Side-chain edits to a minibinder against a Roadblock/LC7 family protein

The binder covered a mostly helical surface on a Roadblock/LC7 family protein from Methanococcales. One stretch ran from acidic residues through threonines and amides to a valine and a leucine, while another mixed leucines and a phenylalanine with charged side chains. The binder was a 65-residue miniprotein with three helices.

Target sequence: MVVMGAQGKKIDIIYGENTILKLINEEGELLDNAIMDDETATLFITLLNQGVVLSEEINRKYKKDGIRLHKIQDVGTCFADDCRVSIAILPADEKRTASILIGIHKENTHNALIVKPKRASFISFTVLRMLLDNAKTDLE

Starting binder: SSRRHLFPLLYILVTMFTGVPFMTDEEIEKAFRENADPIAEELGMTKEELIRAIERLVKRIEKKQ

In silico complex, binder last:
Amino acid sequence: MVVMGAQGKKIDIIYGENTILKLINEEGELLDNAIMDDETATLFITLLNQGVVLSEEINRKYKKDGIRLHKIQDVGTCFADDCRVSIAILPADEKRTASILIGIHKENTHNALIVKPKRASFISFTVLRMLLDNAKTDLE
Amino acid sequence: SSRRHLFPLLYILVTMFTGVPFMTDEEIEKAFRENADPIAEELGMTKEELIRAIERLVKRIEKKQ
């Protein structure tokens, strides 16, 4: 599954024994990846969905009341085999609505994708669907 | 099964299906029970299959802790 983010970047999500996130630049080059077992993938989608809920509340408050946050809002981090995967929120301003920032952090590299909350929700739902499909077929 | 691992999964399914944000655990559980059939249909399974799959996923996660 490929989901488009800001600046032509995209995330490719590969389902199998593990969940693999591949962050890809506008030119189609692999920027980074994260390999997540079922526990890590579940925590990832939990954090991602928490980010969706908070970002939509930030958007609502900005739209209705003019309340603006000026700092990136950290949601949380989960740990894959060789990296940290972070979820944060880029708050709303006069030029954009709040967005979800998905970061992959390794010793010497930090790469991020910015997606709108609806696309982040789609990622959460789709990964959960695949985790549940795997659990369903494991009838042991 | 542990509520700590169960309710985040239910939250994703319910909020994705209903679009209603900021629910308590009690509200999430109620909304899931009320919407379980259409949620399961969207996932290509029966309600019973969905509940069993959720329970197995939670159990799998708990065993690794």
């Amino acid at each position: 599954m490929v989901v488009m983010g800001a600046q032509g970047k995209k995330i490719d999500i590969i389902y199998g024994e593990n969940t693999i996130l591949k962050l890809i630049n506008e030119e189609g080059e692999l920027l980074d990846n994260a390999i997540m077992d079922d526990e890590t993938a579940t925590l990832f989608i939990t954090l991602l969905n928490q980010g969706v809920v908070l970002s939509e509340e930030i958007n609502r408050k900005y739209k209705k009341d003019g309340i603006r946050l000026h700092k990136i809002q950290d949601v949380g981090t989960c740990f894959a085999d060789d990296c940290r995967v972070s979820i944060a929120i880029l708050p709303a301003d006069e030029k954009r609505t709040a967005s979800i920032l998905i970061g992959i952090h390794k010793e010497n590299t930090h790469n991020a994708l910015i997606v709108k909350p609806k696309r982040a929700s789609f990622i959460s739902f789709t990964v959960l669907r695949m985790l549940l499909d795997n659990a369903k077929t494991d009838l042991e | 099964s542990s509520r700590r691992h169960l309710f985040p999964l239910l939250y994703i399914l319910v909020t994705m299906f209903t679009g209603v944000p900021f629910m308590t655990d009690e509200e999430i559980e109620k909304a899931f029970r009320e919407n379980a059939d259409p949620i399961a249909e969207e996932l290509g399974m029966t309600k019973e299959e969905l509940i069993r799959a959720i329970e197995r996923l939670v159990k799998r996660i708990e065993k690794k802790q």

All structures and outcomes were computed, not measured, with each effect judged by comparing how predicted interfaces scored. Every trial was made on the best design so far. Below, edited residues belong to the binder, and the residues they touch belong to the target.

1. I12->N. In helix 1, I12 lay against target I45, N49, S124 and L128. Predicted affinity increased, and the edit was kept. N12 hydrogen-bonded to the backbone of T42 and T46 and to the T46 side chain, while still touching I45. The small amide probably suited this threonine-rich patch because it supplied polar partners that isoleucine could not.

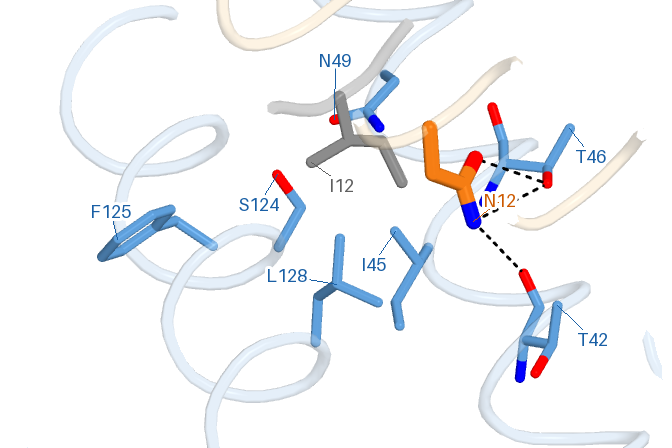
I12->N, with the old side chain gray, the new one orange and target residues, including T42, I45 and T46, blue. Here and below, any dashes link polar atoms that lie close in one sampled model; the text counts only contacts that most of the models share.

2. A53->K. This helix 3 alanine rested on target L132 and K136. The variant was a poorer predicted binder and was dropped. K53 formed a salt bridge with D133 and stayed on L132, but left K136, and binder L43 lost target R129. The new charge pair may not have repaid the lost packing in this background.

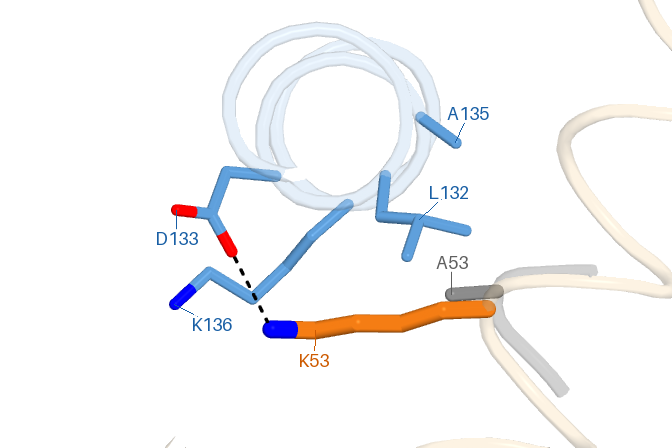
A53->K beside target L132, D133 and K136.

3. L13->Q + I54->F + R60->M. L13 contacted target L128, and I54 only grazed L132. R60 had salt bridges to D38 and D138 and hydrogen bonds to Y15 and N134. Predicted binding was greatly reduced, so the set was discarded. The binder could not be placed reliably, leaving no new contacts to read. Putting a polar group against a leucine and removing the arginine's network were both plausible causes, but no edit was isolated.

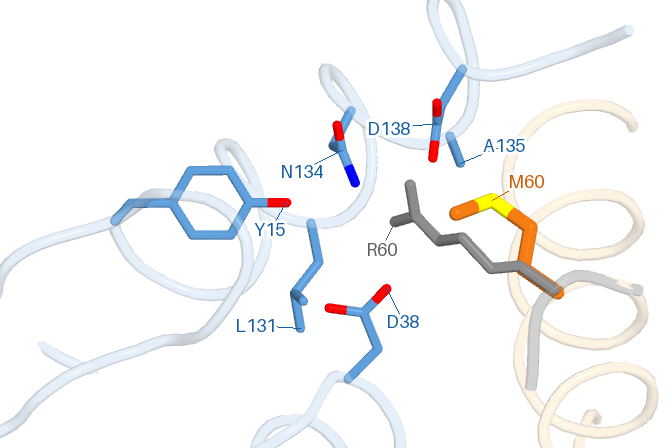
R60->M with target Y15, D38, N134 and D138.

4. H5->F. H5, early in helix 1, made a hydrogen bond to target E39. Predicted binding was essentially unchanged, and histidine stayed. F5 leaned against the same glutamate, which suggested that the hydrogen bond was worth little more than simple contact.

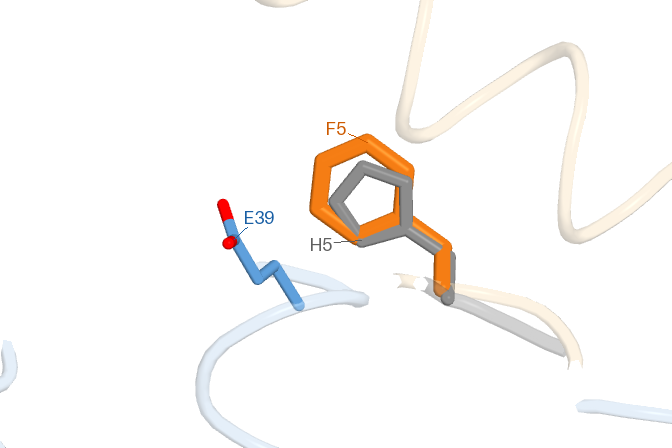
H5->F next to target E39.

5. P21->L. From the loop after helix 1, P21 touched target V53. The edit was predicted to strengthen binding and was carried forward. L21 reached across Q50, V53 and L54. Binder Y11 now hydrogen-bonded to target Q50, while binder F22 gave up L54. The longer nonpolar side chain probably covered this hydrophobic spot more fully than proline had.

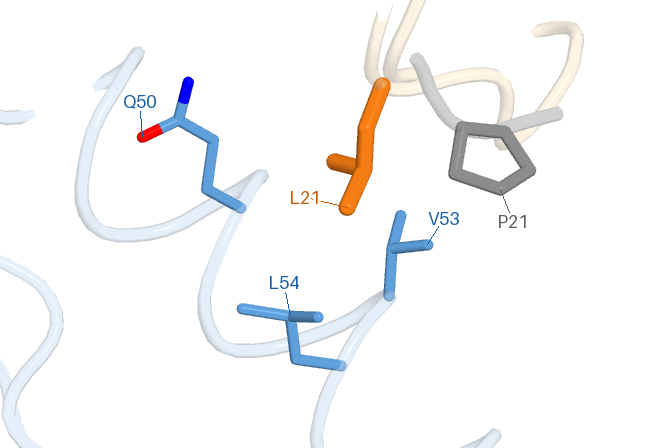
P21->L with target Q50, V53 and L54.

6. K63->E. Near the end of helix 3, K63 had no lasting contact with the target. Predicted affinity stayed about level, and the edit was not kept. E63 found no partner either, so the charge reversal was probably too remote to matter. Binder R56 lost its hydrogen bond to the target K136 backbone without evident cost.

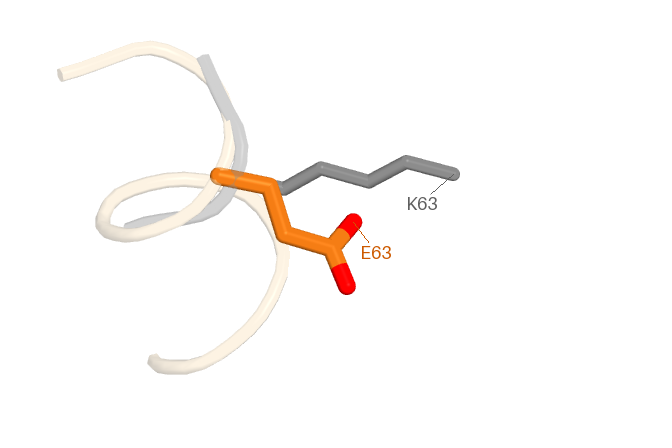
K63->E, with no target residue near enough to draw.

7. Y11->L + A53->L + R56->F. Y11 lay on target T46 and hydrogen-bonded to Q50, A53 touched L132 and K136, and R56 met A135 and bonded to the K136 backbone. The result was a far poorer predicted binder and was set aside. L53 added contact with A135, and F56 spread over A135, D138 and L139, but L11 hardly reached Q50. Binder N12 also lost its bond to the target T42 backbone, though it gained one to N49. The added nonpolar contact apparently could not offset the disturbed polar contacts, although blame could not be assigned to one edit.

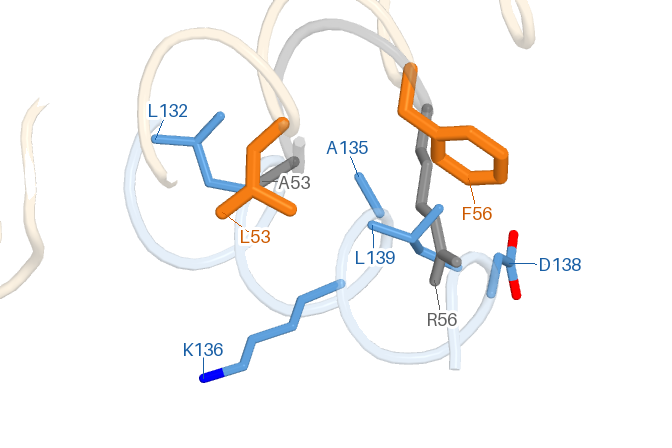
R56->F and A53->L near target L132, A135, K136, D138 and L139.

8. E42->G + R56->A + I61->E. E42 in helix 2 touched target F125, R56 met A135 and the K136 backbone, and I61 sat against D38 and E39. Together they were expected to leave affinity about the same, and none was retained. G42 scarcely reached F125, A56 touched A135 and L139, and E61 put a negative charge beside D38 and E39. Binder R60 lost its salt bridge to target D38. These changes looked unfavorable, and the contacts did not clearly explain why they were tolerated.

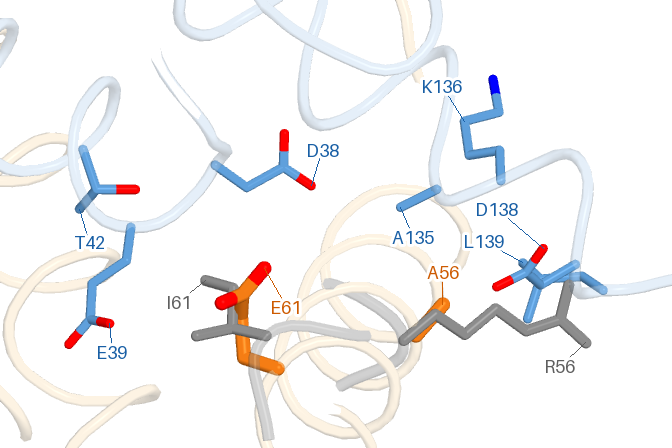
R56->A and I61->E with target D38, E39, A135 and L139.

9. L9->F + E42->K + L57->S. L9 contacted target T42, E42 contacted F125, and L57 lay against D38 and L131. Predicted binding hardly moved, so the best design so far stood. F9 reached L128 and L132, whereas K42 and S57 made only glancing contacts. A gain from the aromatic ring may have balanced losses at the other positions.

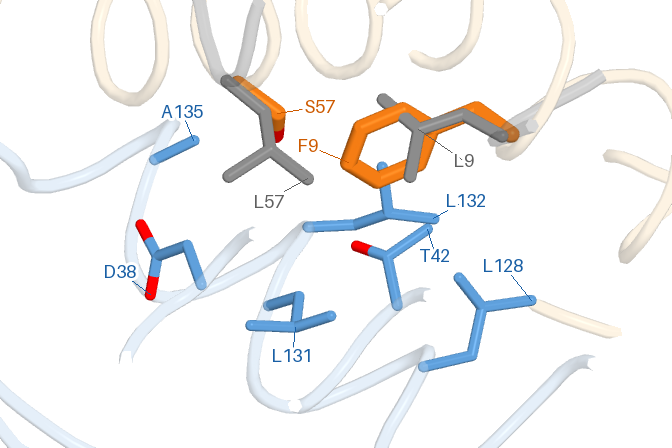
L57->S and L9->F among target D38, T42, L128, L131 and L132.

10. M45->F. In the loop before helix 3, M45 just brushed target D133 and K136. The variant was neither a better nor a poorer predicted binder, and methionine remained. F45 settled against L132, D133 and K136. A ring on this largely charged patch perhaps buried too little nonpolar surface to help.

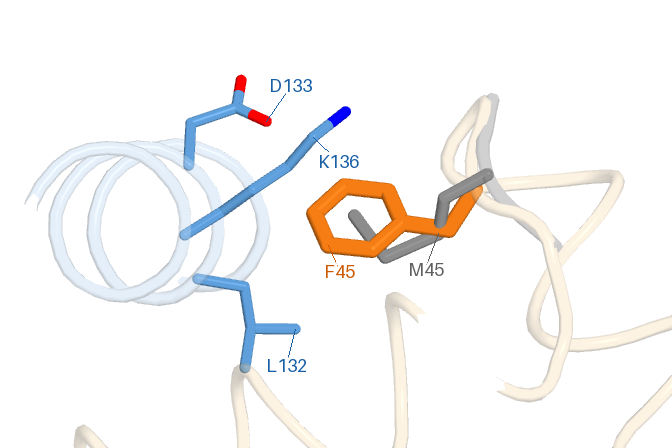
M45->F beside target L132, D133 and K136.

11. L43->F + A53->K + R60->K. L43 in helix 2 touched target F125 and R129, and A53 touched L132 and K136. R60 paired with D38 and hydrogen-bonded to Y15 and N134. Predicted binding was improved, and all three edits were carried forward. F43 extended across F125, L128, R129 and L132. K53 bridged to D133 while keeping L132 and K136, K60 retained the D38 salt bridge, and binder R4 gained one with target E39. Since A53->K alone had been unfavorable in trial 2, its effect seemed to depend on its surroundings. Fuller hydrophobic coverage by F43 was a plausible contributor, but was not tested separately.

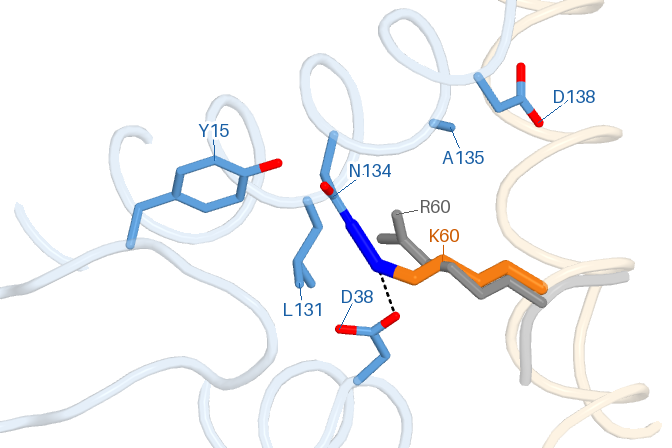
R60->K with target Y15, D38, N134 and D138.

12. L13->Y. L13 in helix 1 rested on target L128. Predicted affinity decreased sharply, and leucine was retained. Y13 touched L128 and L132 and hydrogen-bonded to the L128 backbone, while binder M16 lost target S124. The contacts alone did not account for so large a drop. A bulkier, polar-tipped ring may have fitted poorly in this nonpolar site, and an aversion to polarity would also be consistent with the glutamine in trial 3.

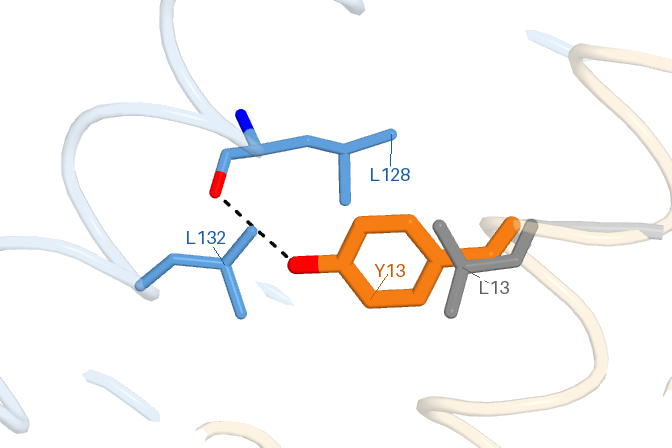
L13->Y next to target L128 and L132.

13. L9->I + T15->V + I54->T. L9 sat on target T42, while T15 only skimmed N49 and V53, as I54 did L132. There was no appreciable change in predicted affinity, and the edits were left behind. V15 made firmer contact with N49, I9 eased away from T42, and T54 remained marginal. These modest shifts may have cancelled, or each may have mattered little.

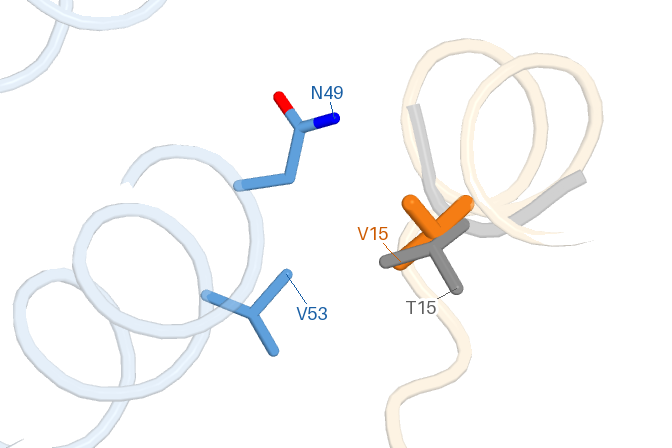
T15->V near target N49 and V53.

14. K64->A. K64, at the end of helix 3, made faint contact with target E17. Predicted binding was about the same, and lysine stayed. A64 had no steady partner, suggesting that the lysine had contributed little. Binder N12 lost its bond to the target T46 backbone with no clear penalty.

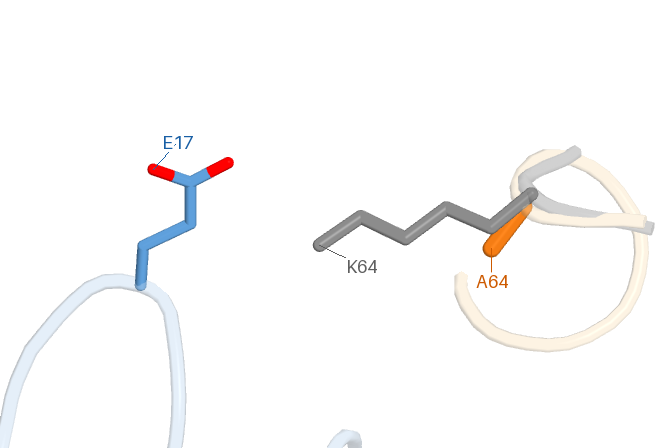
K64->A with target E17.

15. N12->Q + F43->I + I61->L. N12 hydrogen-bonded to target T42 and T46, F43 covered F125, L128, R129 and L132, and I61 touched D38. The combination was predicted to weaken binding greatly and was rejected. Q12 kept the T46 backbone bond and reached S124, but lost the bonds to T42 and the T46 side chain. I43 offered only a backbone hydrogen bond to R129, and L61 touched D38 and E39. Binder Y11 also lost its bond to target Q50. The longer amide and the missing ring were the likeliest causes, though their shares could not be separated.

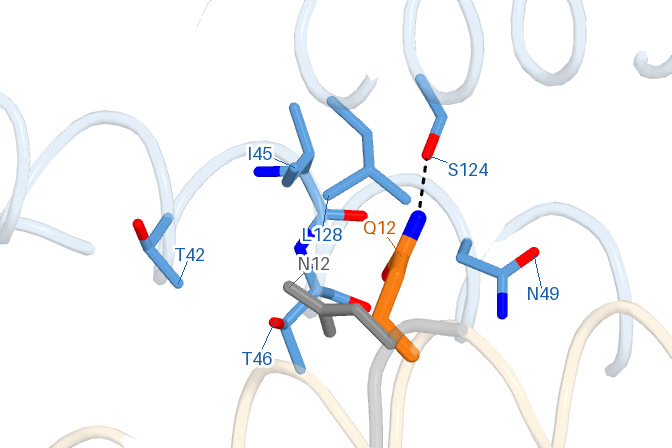
N12->Q among target T42, I45, T46, N49 and S124.

16. M16->L + K60->Y + Q65->H. M16 spanned target N49, S124, F125 and L128, K60 paired with D38, and Q65 hydrogen-bonded to E39. These edits were expected to reduce affinity and were not adopted. L16 kept only N49 and F125, Y60 left D38 for K136, and H65 preserved the E39 bond. Leucine's shorter reach, the lost charge pair, or both could have been responsible.

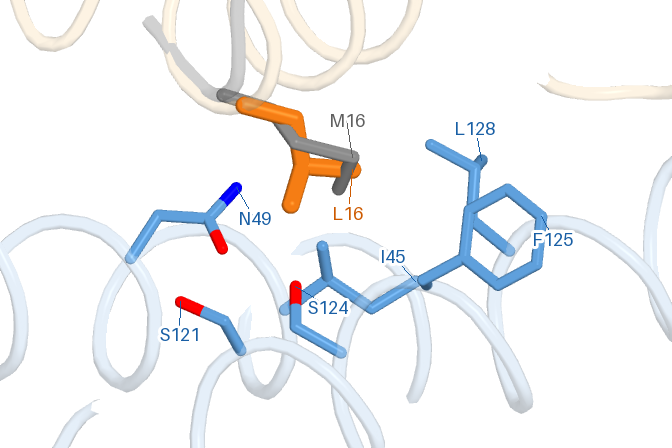
M16->L with target N49, S124, F125 and L128.

The best design overall came from trial 11 and carried I12->N + P21->L + L43->F + A53->K + R60->K. It was a far better predicted binder than the start, and its interface was modelled with confidence.

Final binder: SSRRHLFPLLYNLVTMFTGVLFMTDEEIEKAFRENADPIAEEFGMTKEELIRKIERLVKKIEKKQ

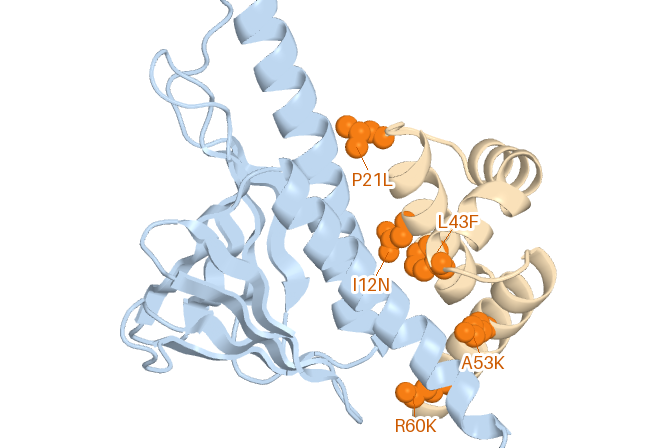
The whole final complex, with the target pale blue, the binder pale orange and side chains that differ from the start as orange spheres.

The predictions most clearly favored a short amide at binder position 12, bonding to target T42 and T46, and a leucine at 21, covering target Q50, V53 and L54. Around target F125, L128 and L132, they favored nonpolar side chains of the appropriate shape: leucine at binder position 13 and, on evidence from combined edits, methionine at 16 and phenylalanine at 43. The preferred design also placed binder Y11 on target Q50, and lysines at 53 and 60 opposite target D133 and D38, although the salt bridge from 53 was no benefit when introduced alone.

The predictions argued against tyrosine at binder position 13. They also disfavored combinations that lengthened the amide at 12, removed the ring at 11 or 43, or took the positive charge from 60. Single edits at binder positions 5, 45, 63 and 64 made little difference. Extra contacts were an unreliable guide to predicted affinity, which seemed to depend more on matching each side chain's size and polarity to the patch beneath it.